The target was a gamma-glutamylcyclotransferase AIG2-like domain-containing protein, and the chain used here may be only one domain of it. Target sequence: MEKRYYIAYGSNLNIRQMRMRCPSARIIGTAEIPGYGLLFKGSRTGSYLTIEPKEGVSVPVAVWETTEEDEAALDRYEGFPAFYYKAEMKLPIKGIRSGKIRSRKVYGYIMHEDRPHGIPSGYYVRTCLEGYRNFGFDEKILLEAVADSRRYCHEK

The binder was a nanobody, a single antibody domain that reaches its target mainly through three loops, CDR1 to CDR3. Residues are numbered sequentially along each chain, not by an antibody scheme. Starting binder sequence: QVQLQESGGGLVQAGGSLRLSCAASGRISSRTILGWYRQAPGKERELVATILSDGNTLYADSVRGRFTIARDNAKNTVYLQMNSLNPEDTAVYYCNAIGYDRELRRLAEYWGQGTQVTVSS

In silico complex, binder last:
Amino acid sequence: MEKRYYIAYGSNLNIRQMRMRCPSARIIGTAEIPGYGLLFKGSRTGSYLTIEPKEGVSVPVAVWETTEEDEAALDRYEGFPAFYYKAEMKLPIKGIRSGKIRSRKVYGYIMHEDRPHGIPSGYYVRTCLEGYRNFGFDEKILLEAVADSRRYCHEK
Amino acid sequence: QVQLQESGGGLVQAGGSLRLSCAASGRISSRTILGWYRQAPGKERELVATILSDGNTLYADSVRGRFTIARDNAKNTVYLQMNSLNPEDTAVYYCNAIGYDRELRRLAEYWGQGTQVTVSS
Repeated sequence: MEKRYYIAYGSNLNIRQMRMRCPSARIIGTAEIPGYGLLFKGSRTGSYLTIEPKEGVSVPVAVWETTEEDEAALDRYEGFPAFYYKAEMKLPIKGIRSGKIRSRKVYGYIMHEDRPHGIPSGYYVRTCLEGYRNFGFDEKILLEAVADSRRYCHEK
Repeated sequence: QVQLQESGGGLVQAGGSLRLSCAASGRISSRTILGWYRQAPGKERELVATILSDGNTLYADSVRGRFTIARDNAKNTVYLQMNSLNPEDTAVYYCNAIGYDRELRRLAEYWGQGTQVTVSS
């Protein structure tokens, strides 16, 4: 079975959740996606994280080694290909234990860009924040995306 | 389209120093990931040093403490200062950039042609 490297930038940063979804996936390390920013989009039933091009920022990601079975489970969870599509890229990865760097091909899920902006649930935000803490990512990145979601949606 | 051109390679004695330069012919965002790779004969190309989008630097274990990567945004140039060179550092060195490409509408990777570094014993 061929293994591939999955990048997570949202709720699958949460190690407990990822272990439930993909029990055989293994944490490899961290990376970043330059020139992309976090934002919340979705449907009437919920809003979730995605990434889209944005000058001057980057998105931190965790890297998981996944099996074909893991990827199939992720495809189902993400509603691929209707809700999210897959993108492939090559990134330098800092190993989680060793701190050593190695370049690898990775895949991730990006929500189709025509989805509307939306405000995430408190539960979803807390799940993603816990994931940020798991990897020591700058929480301001996530919290700014939450604040942006309110501005886009013009709440009273 | 971004083009990368390395310079500064050559022959140097073990224990010596060399500074590689990589000039970009297109505009590189300050958030672009920049790096140096090397490939010795019969070996796979390996990442040597990188500057992340926030300016933090990471190094391969084999060069940590001896090599320094730096960026000069005004000159659109990335450098690799190589000190305490040993024969195992002999390789073709490649400049690399990773950033969003508006024409391709995706993340793109750019490579230079490479510059030879040879360290004699």

The site on the target is a patch of strands edged by a loop. Target Pro34, Tyr36, Met89, Pro92 and Ile101 offer greasy or aromatic surface, target Glu32 and Glu55 carry negative charge, and target Lys90, Lys94 and Lys100 carry positive charge. The target loop from Gly35 through Lys54 to Val57 also exposes backbone that can hydrogen bond. In the starting pose, binder Ile33 (CDR1) and Leu107 (CDR3) lay against the greasy centre, binder Tyr100 (CDR3) covered target Tyr36 and Pro53, and binder Ser53 (CDR2) hydrogen bonded to target Glu32. Every structure and every change in binding described here was computed by a model that scores predicted interfaces; none was measured.

Each round was compared with the current lead, which at first was the starting binder. The first round's mutation was Leu107→Phe, in CDR3. The verdict was a much impaired binder, as predicted, and the lead stayed as it was. Leu107 had nestled against target Pro34, Tyr36 and Met89; with Phe the model found no binding arrangement it could trust. Phe is greasy too, so the likelier problem is the size and flatness of its ring.

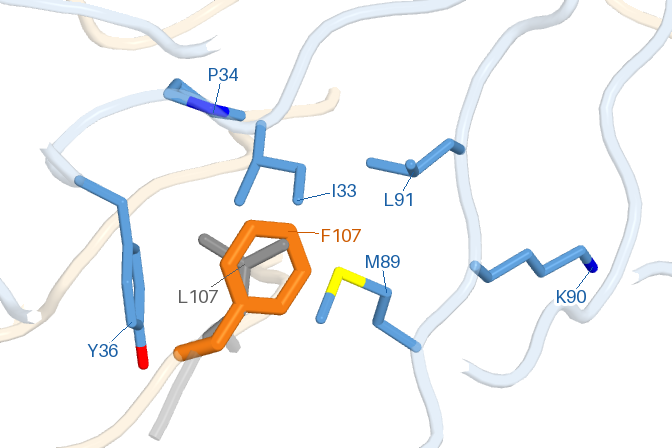
Close-up of Leu107→Phe, with the old side chain in gray, the new one in orange and target residues including Pro34, Tyr36 and Met89 in blue. Only one of the repeated predictions is pictured each time, with dashes for its possible hydrogen bonds; the discussion ignores those that don't recur across predictions.

The next mutation was Ile33→Phe, in CDR1. Relative to the current lead, predicted binding deteriorated badly, and the lead was kept. Ile33 had rested on target Glu32, Pro34 and Pro92, and no reliable pose was returned for Phe. The larger ring may have been too bulky for the space that Ile filled.

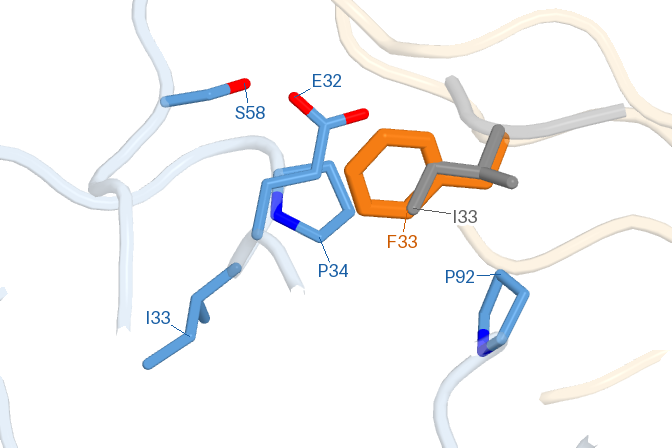
Close-up of Ile33→Phe, laid onto the earlier design's pose, with target Glu32, Pro34, Ser58 and Pro92 among the residues drawn.

Ile98→Trp, in CDR3, followed. It was flagged for a possible affinity loss, a large one by prediction, and was not carried forward. Ile98 had made only light contact with target Pro34, Lys90, Leu91 and Pro92, and the model could not settle on a placement for Trp. The much greater bulk of Trp is a plausible cause.

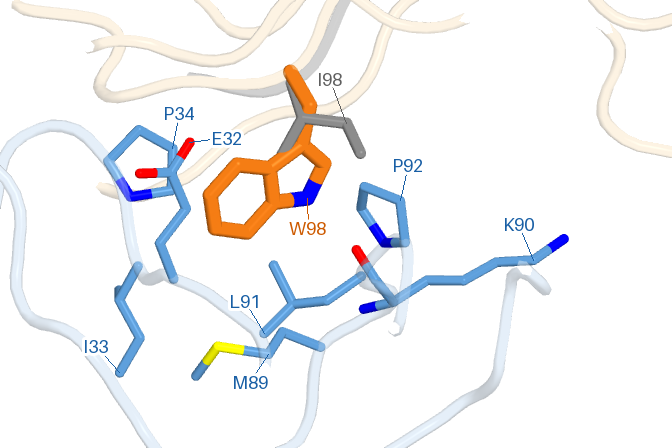
Close-up of Ile98→Trp, laid onto the earlier design's pose, with target Pro34, Lys90, Leu91 and Pro92 among the residues drawn.

The following round tested Ser53→Tyr, in CDR2. Introducing it was predicted to lower affinity for the target greatly, so the lead did not change. Ser53 had hydrogen bonded to target Glu32 through both its backbone and its side chain, and to target Ser58 through its side chain. With Tyr, no dependable interface emerged. Tyr keeps a hydroxyl but is far larger than Ser, which suggests that room was short.

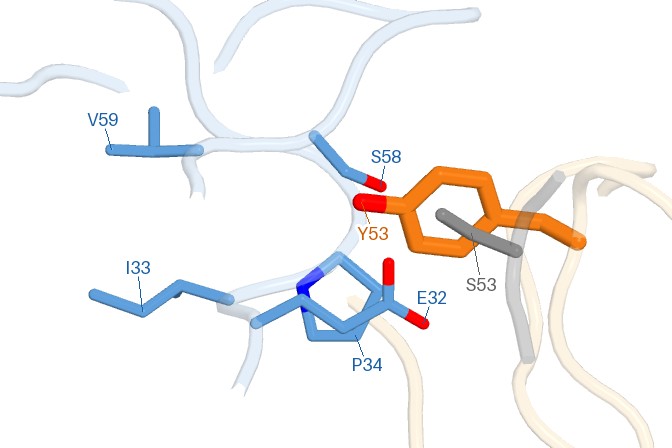
Close-up of Ser53→Tyr, laid onto the earlier design's pose, with target Glu32, Pro34 and Ser58 among the residues drawn.

Leu52→Arg, also in CDR2, came next. In the model this variant engaged the target much less strongly than the current lead did, and it was dropped. Leu52 had only grazed target Glu32, and the prediction for Arg gave no pose worth relying on. Opposite charges might have been expected to help here, so the contacts do not explain the result.

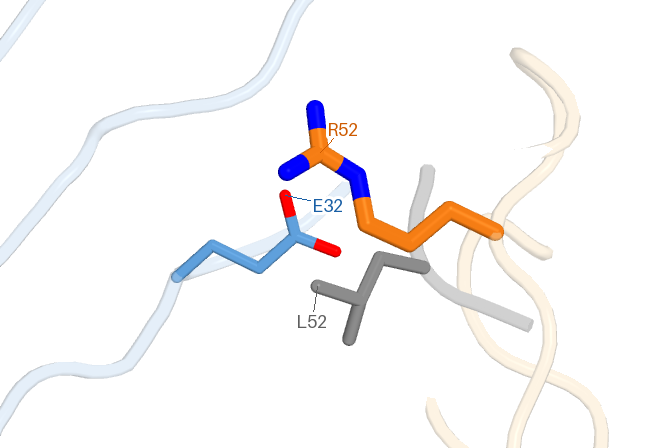
Close-up of Leu52→Arg, laid onto the earlier design's pose, with target Glu32 drawn.

Tyr59→Phe, at the end of CDR2, removed a single hydroxyl. Predicted affinity went down, plainly though not drastically, and the lead stood. Tyr59 had touched target Ile101 only lightly, and the model was unsure how the Phe version would sit. So slight a contact does not account for the loss.

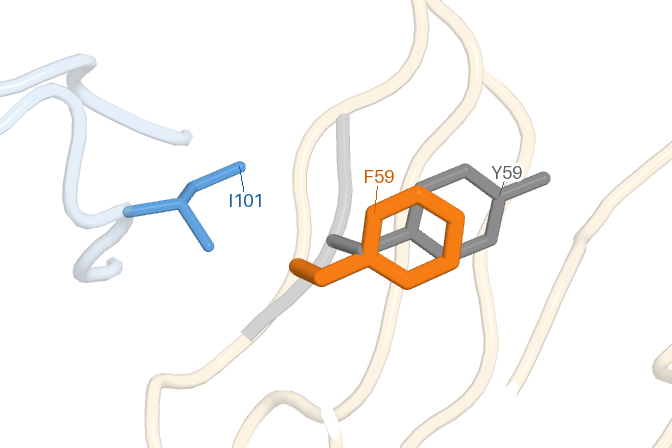
Close-up of Tyr59→Phe, with target Ile101 drawn.

The next round returned to CDR1 with Ile33→Ser. The predicted verdict was a severely impaired binder, and the current lead was retained. The old side chain had covered target Glu32, Pro34 and Pro92; the Ser variant yielded no trustworthy pose. Ser is small and polar, so it probably gave up the greasy contact with the two prolines.

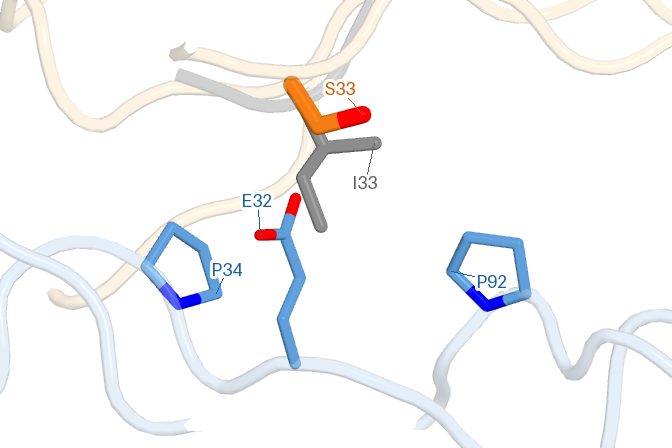
Close-up of Ile33→Ser, laid onto the earlier design's pose, with target Glu32, Pro34 and Pro92 drawn.

Ser53→Phe was the second mutation tried at that CDR2 position. Relative to the current lead, binding was predicted to deteriorate sharply, and nothing was carried forward. The hydrogen bonds of Ser53 to target Glu32 and Ser58 were again the contacts at stake, and again the model offered no firm interface. Tyr and Phe share a large ring, so bulk is a reasonable suspect for both.

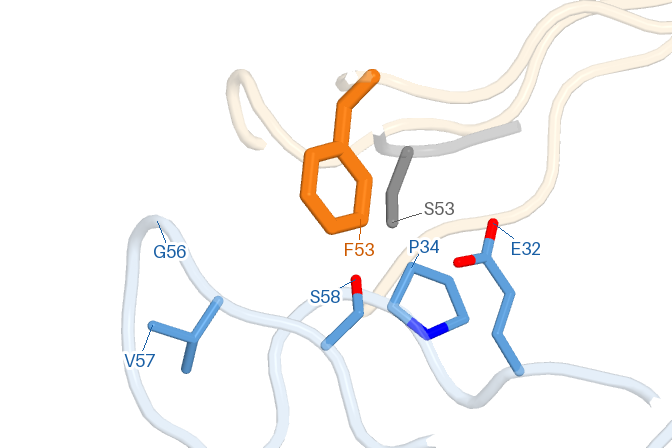
Close-up of Ser53→Phe, laid onto the earlier design's pose, with target Glu32, Pro34 and Ser58 among the residues drawn.

Leu52→Tyr then revisited the neighbouring position. The model flagged a possible affinity loss, again large, and the lead held. Leu52 had just brushed target Glu32, and Tyr left the predicted pose unresolved. Arg and Tyr are both larger than Leu, so size may be the common difficulty, though the light contact gives little evidence.

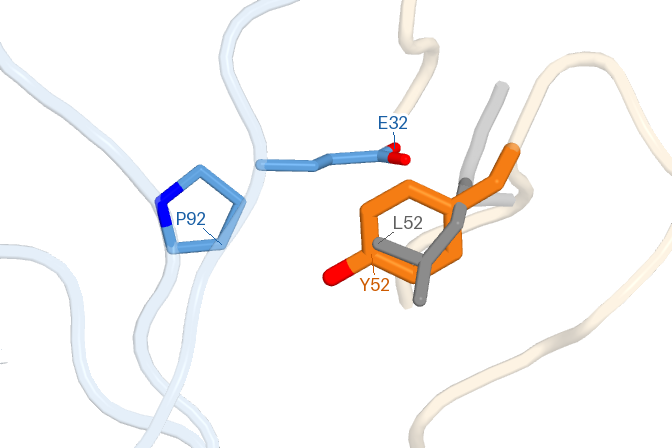
Close-up of Leu52→Tyr, laid onto the earlier design's pose, with target Glu32 and Pro92 drawn.

Glu103→Ala, in CDR3, trimmed a charged side chain to a methyl group. Introducing it was predicted to keep affinity for the target about where it was, and the lead was left unchanged. Neither Glu103 nor Ala103 had a lasting contact with the target, which fits the lack of effect.

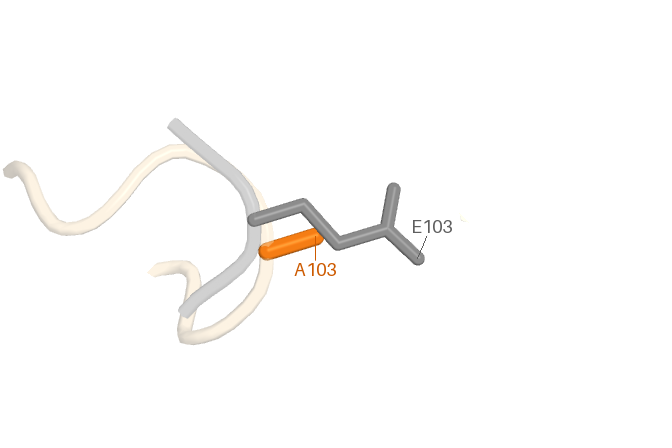
Close-up of Glu103→Ala, where no target residue is close enough to be drawn.

Ile33→Thr was the third replacement tried at this CDR1 position. By prediction, the variant engaged the target far less strongly than the current lead did, and it was set aside. The contacts of Ile33 with target Glu32, Pro34 and Pro92 were not replaced by any pose the model could support. Thr is close to Ile in shape but more polar, so both size and greasiness seem to matter here.

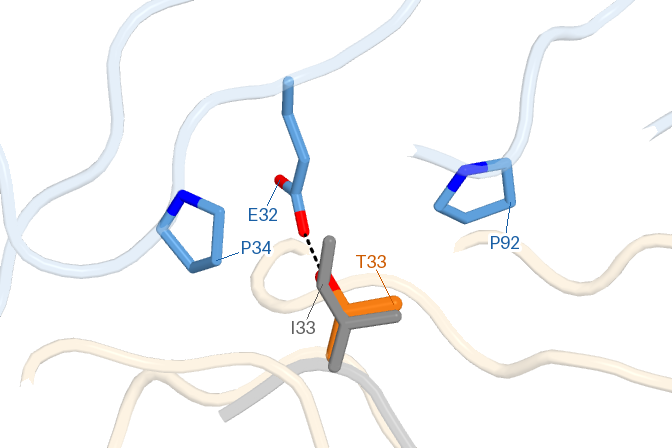
Close-up of Ile33→Thr, with target Glu32, Pro34 and Pro92 drawn.

In CDR3, Arg102→Tyr was next. Predicted affinity went up plainly, and this variant became the current lead. Arg102 had made only a glancing contact with target Glu55, whereas Tyr102 hydrogen bonded to it. Binder Ser30 also gained hydrogen bonds to Glu55, through backbone and side chain, while binder Tyr37 lost its bond to target Ser103. The added polar contacts around Glu55 probably outweighed that loss.

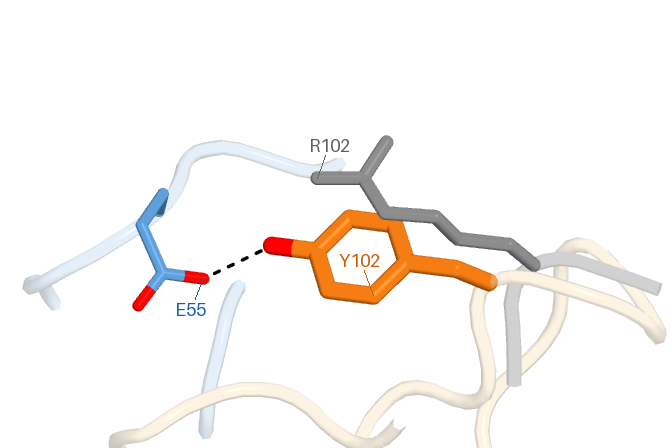
Close-up of Arg102→Tyr, with target Glu55 drawn.

Arg31→Asp, in CDR1, was made on that new lead. The predicted verdict was an improved binder, by a plain margin, and the mutation was carried forward. The Arg31 side chain had hydrogen bonded to the backbone of target Gly56; that of Asp31 bonded to the backbone of both Gly35 and Gly56. Binder Arg27 gained a salt bridge with target Glu55, while Ser30 and Tyr102 lost their hydrogen bonds to it. The extra backbone bond and the new charge pair may together have more than compensated.

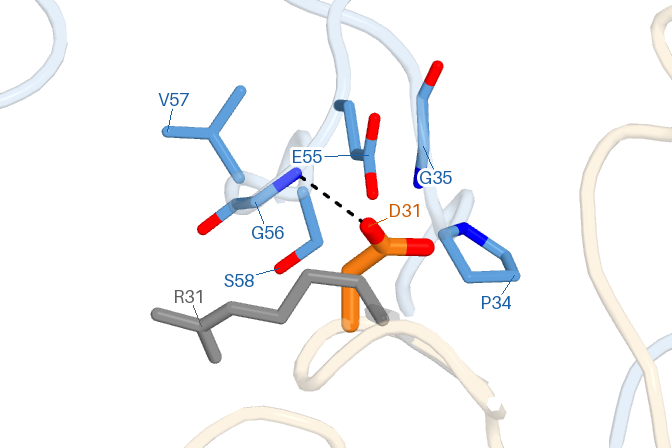
Close-up of Arg31→Asp, with target Gly35, Glu55, Gly56 and Val57 among the residues drawn.

Tyr59→Arg came back to the end of CDR2. Relative to the current lead, predicted binding persisted essentially unchanged, and the lead stayed. Both Tyr59 and Arg59 met target Ile101 only in passing, which is consistent with a small effect but does not explain why Phe had fared worse on the earlier lead.

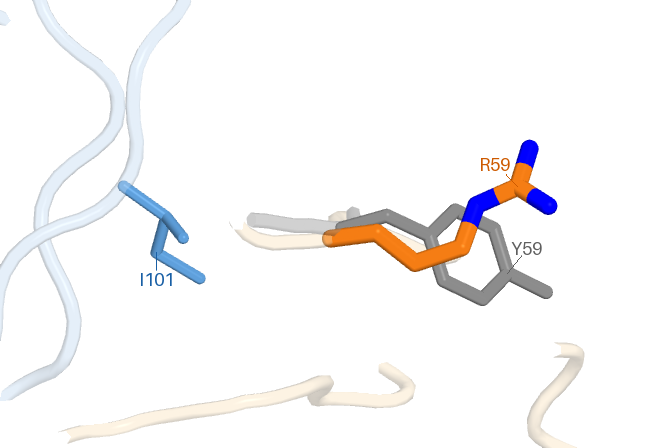
Close-up of Tyr59→Arg, with target Ile101 drawn.

Asp54→Ser, in CDR2, was flagged for a possible affinity gain, predicted to be large, and it became the current lead. Asp54 had placed its negative charge near that of target Glu32; Ser54 instead hydrogen bonded to Glu32 through both backbone and side chain. Binder Ile98 also settled against target Pro92. In exchange, Ile33 lost its contact with Glu32, and Ser53 lost its side-chain bonds to Glu32 and Ser58. Relief of the charge repulsion is the likeliest reason for the gain.

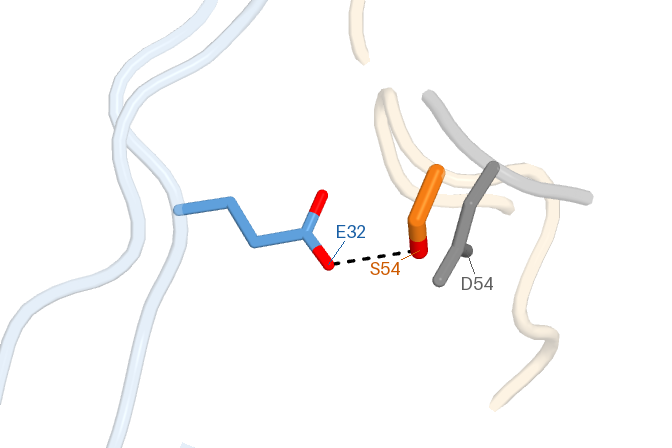
Close-up of Asp54→Ser, with target Glu32 drawn.

Tyr100→Arg, in CDR3, was tried on this lead. Introducing it was predicted to lower affinity for the target, by a plain margin, and it was not kept. Tyr100 had lain against target Tyr36 and Pro53. Arg100 still reached both and added a hydrogen bond to the backbone of target Gly35, but binder Ser29 lost its contact with target Glu55. Loss of the aromatic ring beside Tyr36 and Pro53 may have cost more than the new bond returned.

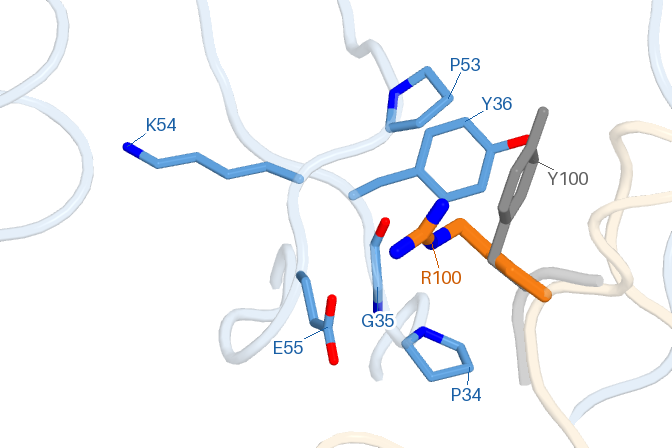
Close-up of Tyr100→Arg, with target Gly35, Tyr36, Pro53 and Glu55 among the residues drawn.

Ser54→Thr added one methyl group at the CDR2 position changed two rounds before. The variant was predicted to engage the target less strongly than the current lead did, and the lead remained. Thr54 kept both hydrogen bonds to target Glu32 and pressed more closely on it, but binder Ile98 lost its contact with target Pro92. The additional bulk may have disturbed the neighbouring fit, although the contacts give only a weak explanation.

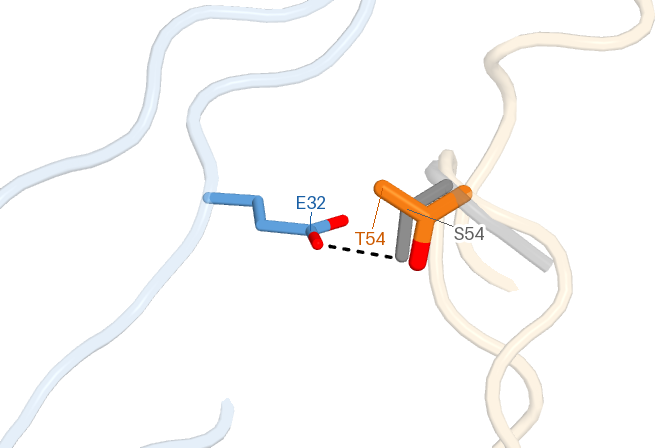
Close-up of Ser54→Thr, with target Glu32 drawn.

The best design overall was therefore the starting binder with Arg102→Tyr, Arg31→Asp and Asp54→Ser, predicted to bind far better than the start. Final binder sequence: QVQLQESGGGLVQAGGSLRLSCAASGRISSDTILGWYRQAPGKERELVATILSSGNTLYADSVRGRFTIARDNAKNTVYLQMNSLNPEDTAVYYCNAIGYDYELRRLAEYWGQGTQVTVSS

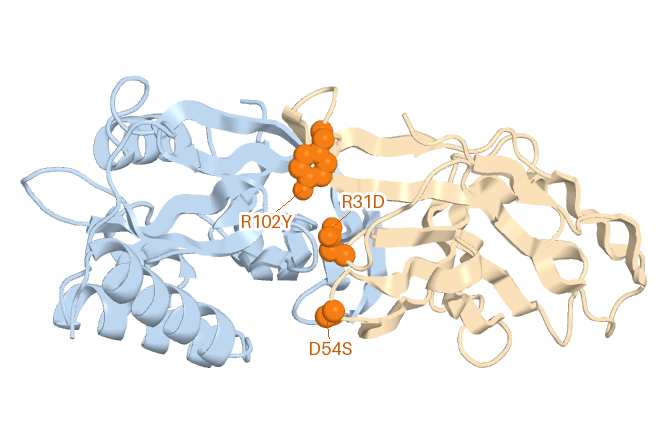
The whole final complex, with the target in pale blue, the binder in pale orange and the side chains that differ from the start as orange spheres.

For this target, the predictions favor a compact greasy core. Binder Ile33 suits target Pro34 and Pro92, and Phe, Ser and Thr were all predicted to be much worse there. Leu107 suits target Pro34, Tyr36 and Met89, although only Phe was tested against it. Large replacements at Leu52 and Ile98 also fared badly, for reasons less clear from the contacts. Beside target Glu32, the predictions favor small, uncharged, hydrogen-bonding side chains: Ser at 53 rather than Tyr or Phe, and Ser at 54 rather than Asp or, by a smaller margin, Thr. Around the target loop, Asp31 is favored for bonding to the backbone of Gly35 and Gly56, and Arg27 for pairing with Glu55. Tyr102 helped when it was introduced, but its bond to Glu55 did not persist, so its lasting share is uncertain. Tyr100 is favored over Arg against target Tyr36 and Pro53. Binder Tyr37, Leu47 and Leu58 also touch the target in the final model, but were never varied. What the predictions advise against is negative charge near Glu32 and added bulk in the tightly filled centre; positions such as 103, away from the target, offer little to gain by contact.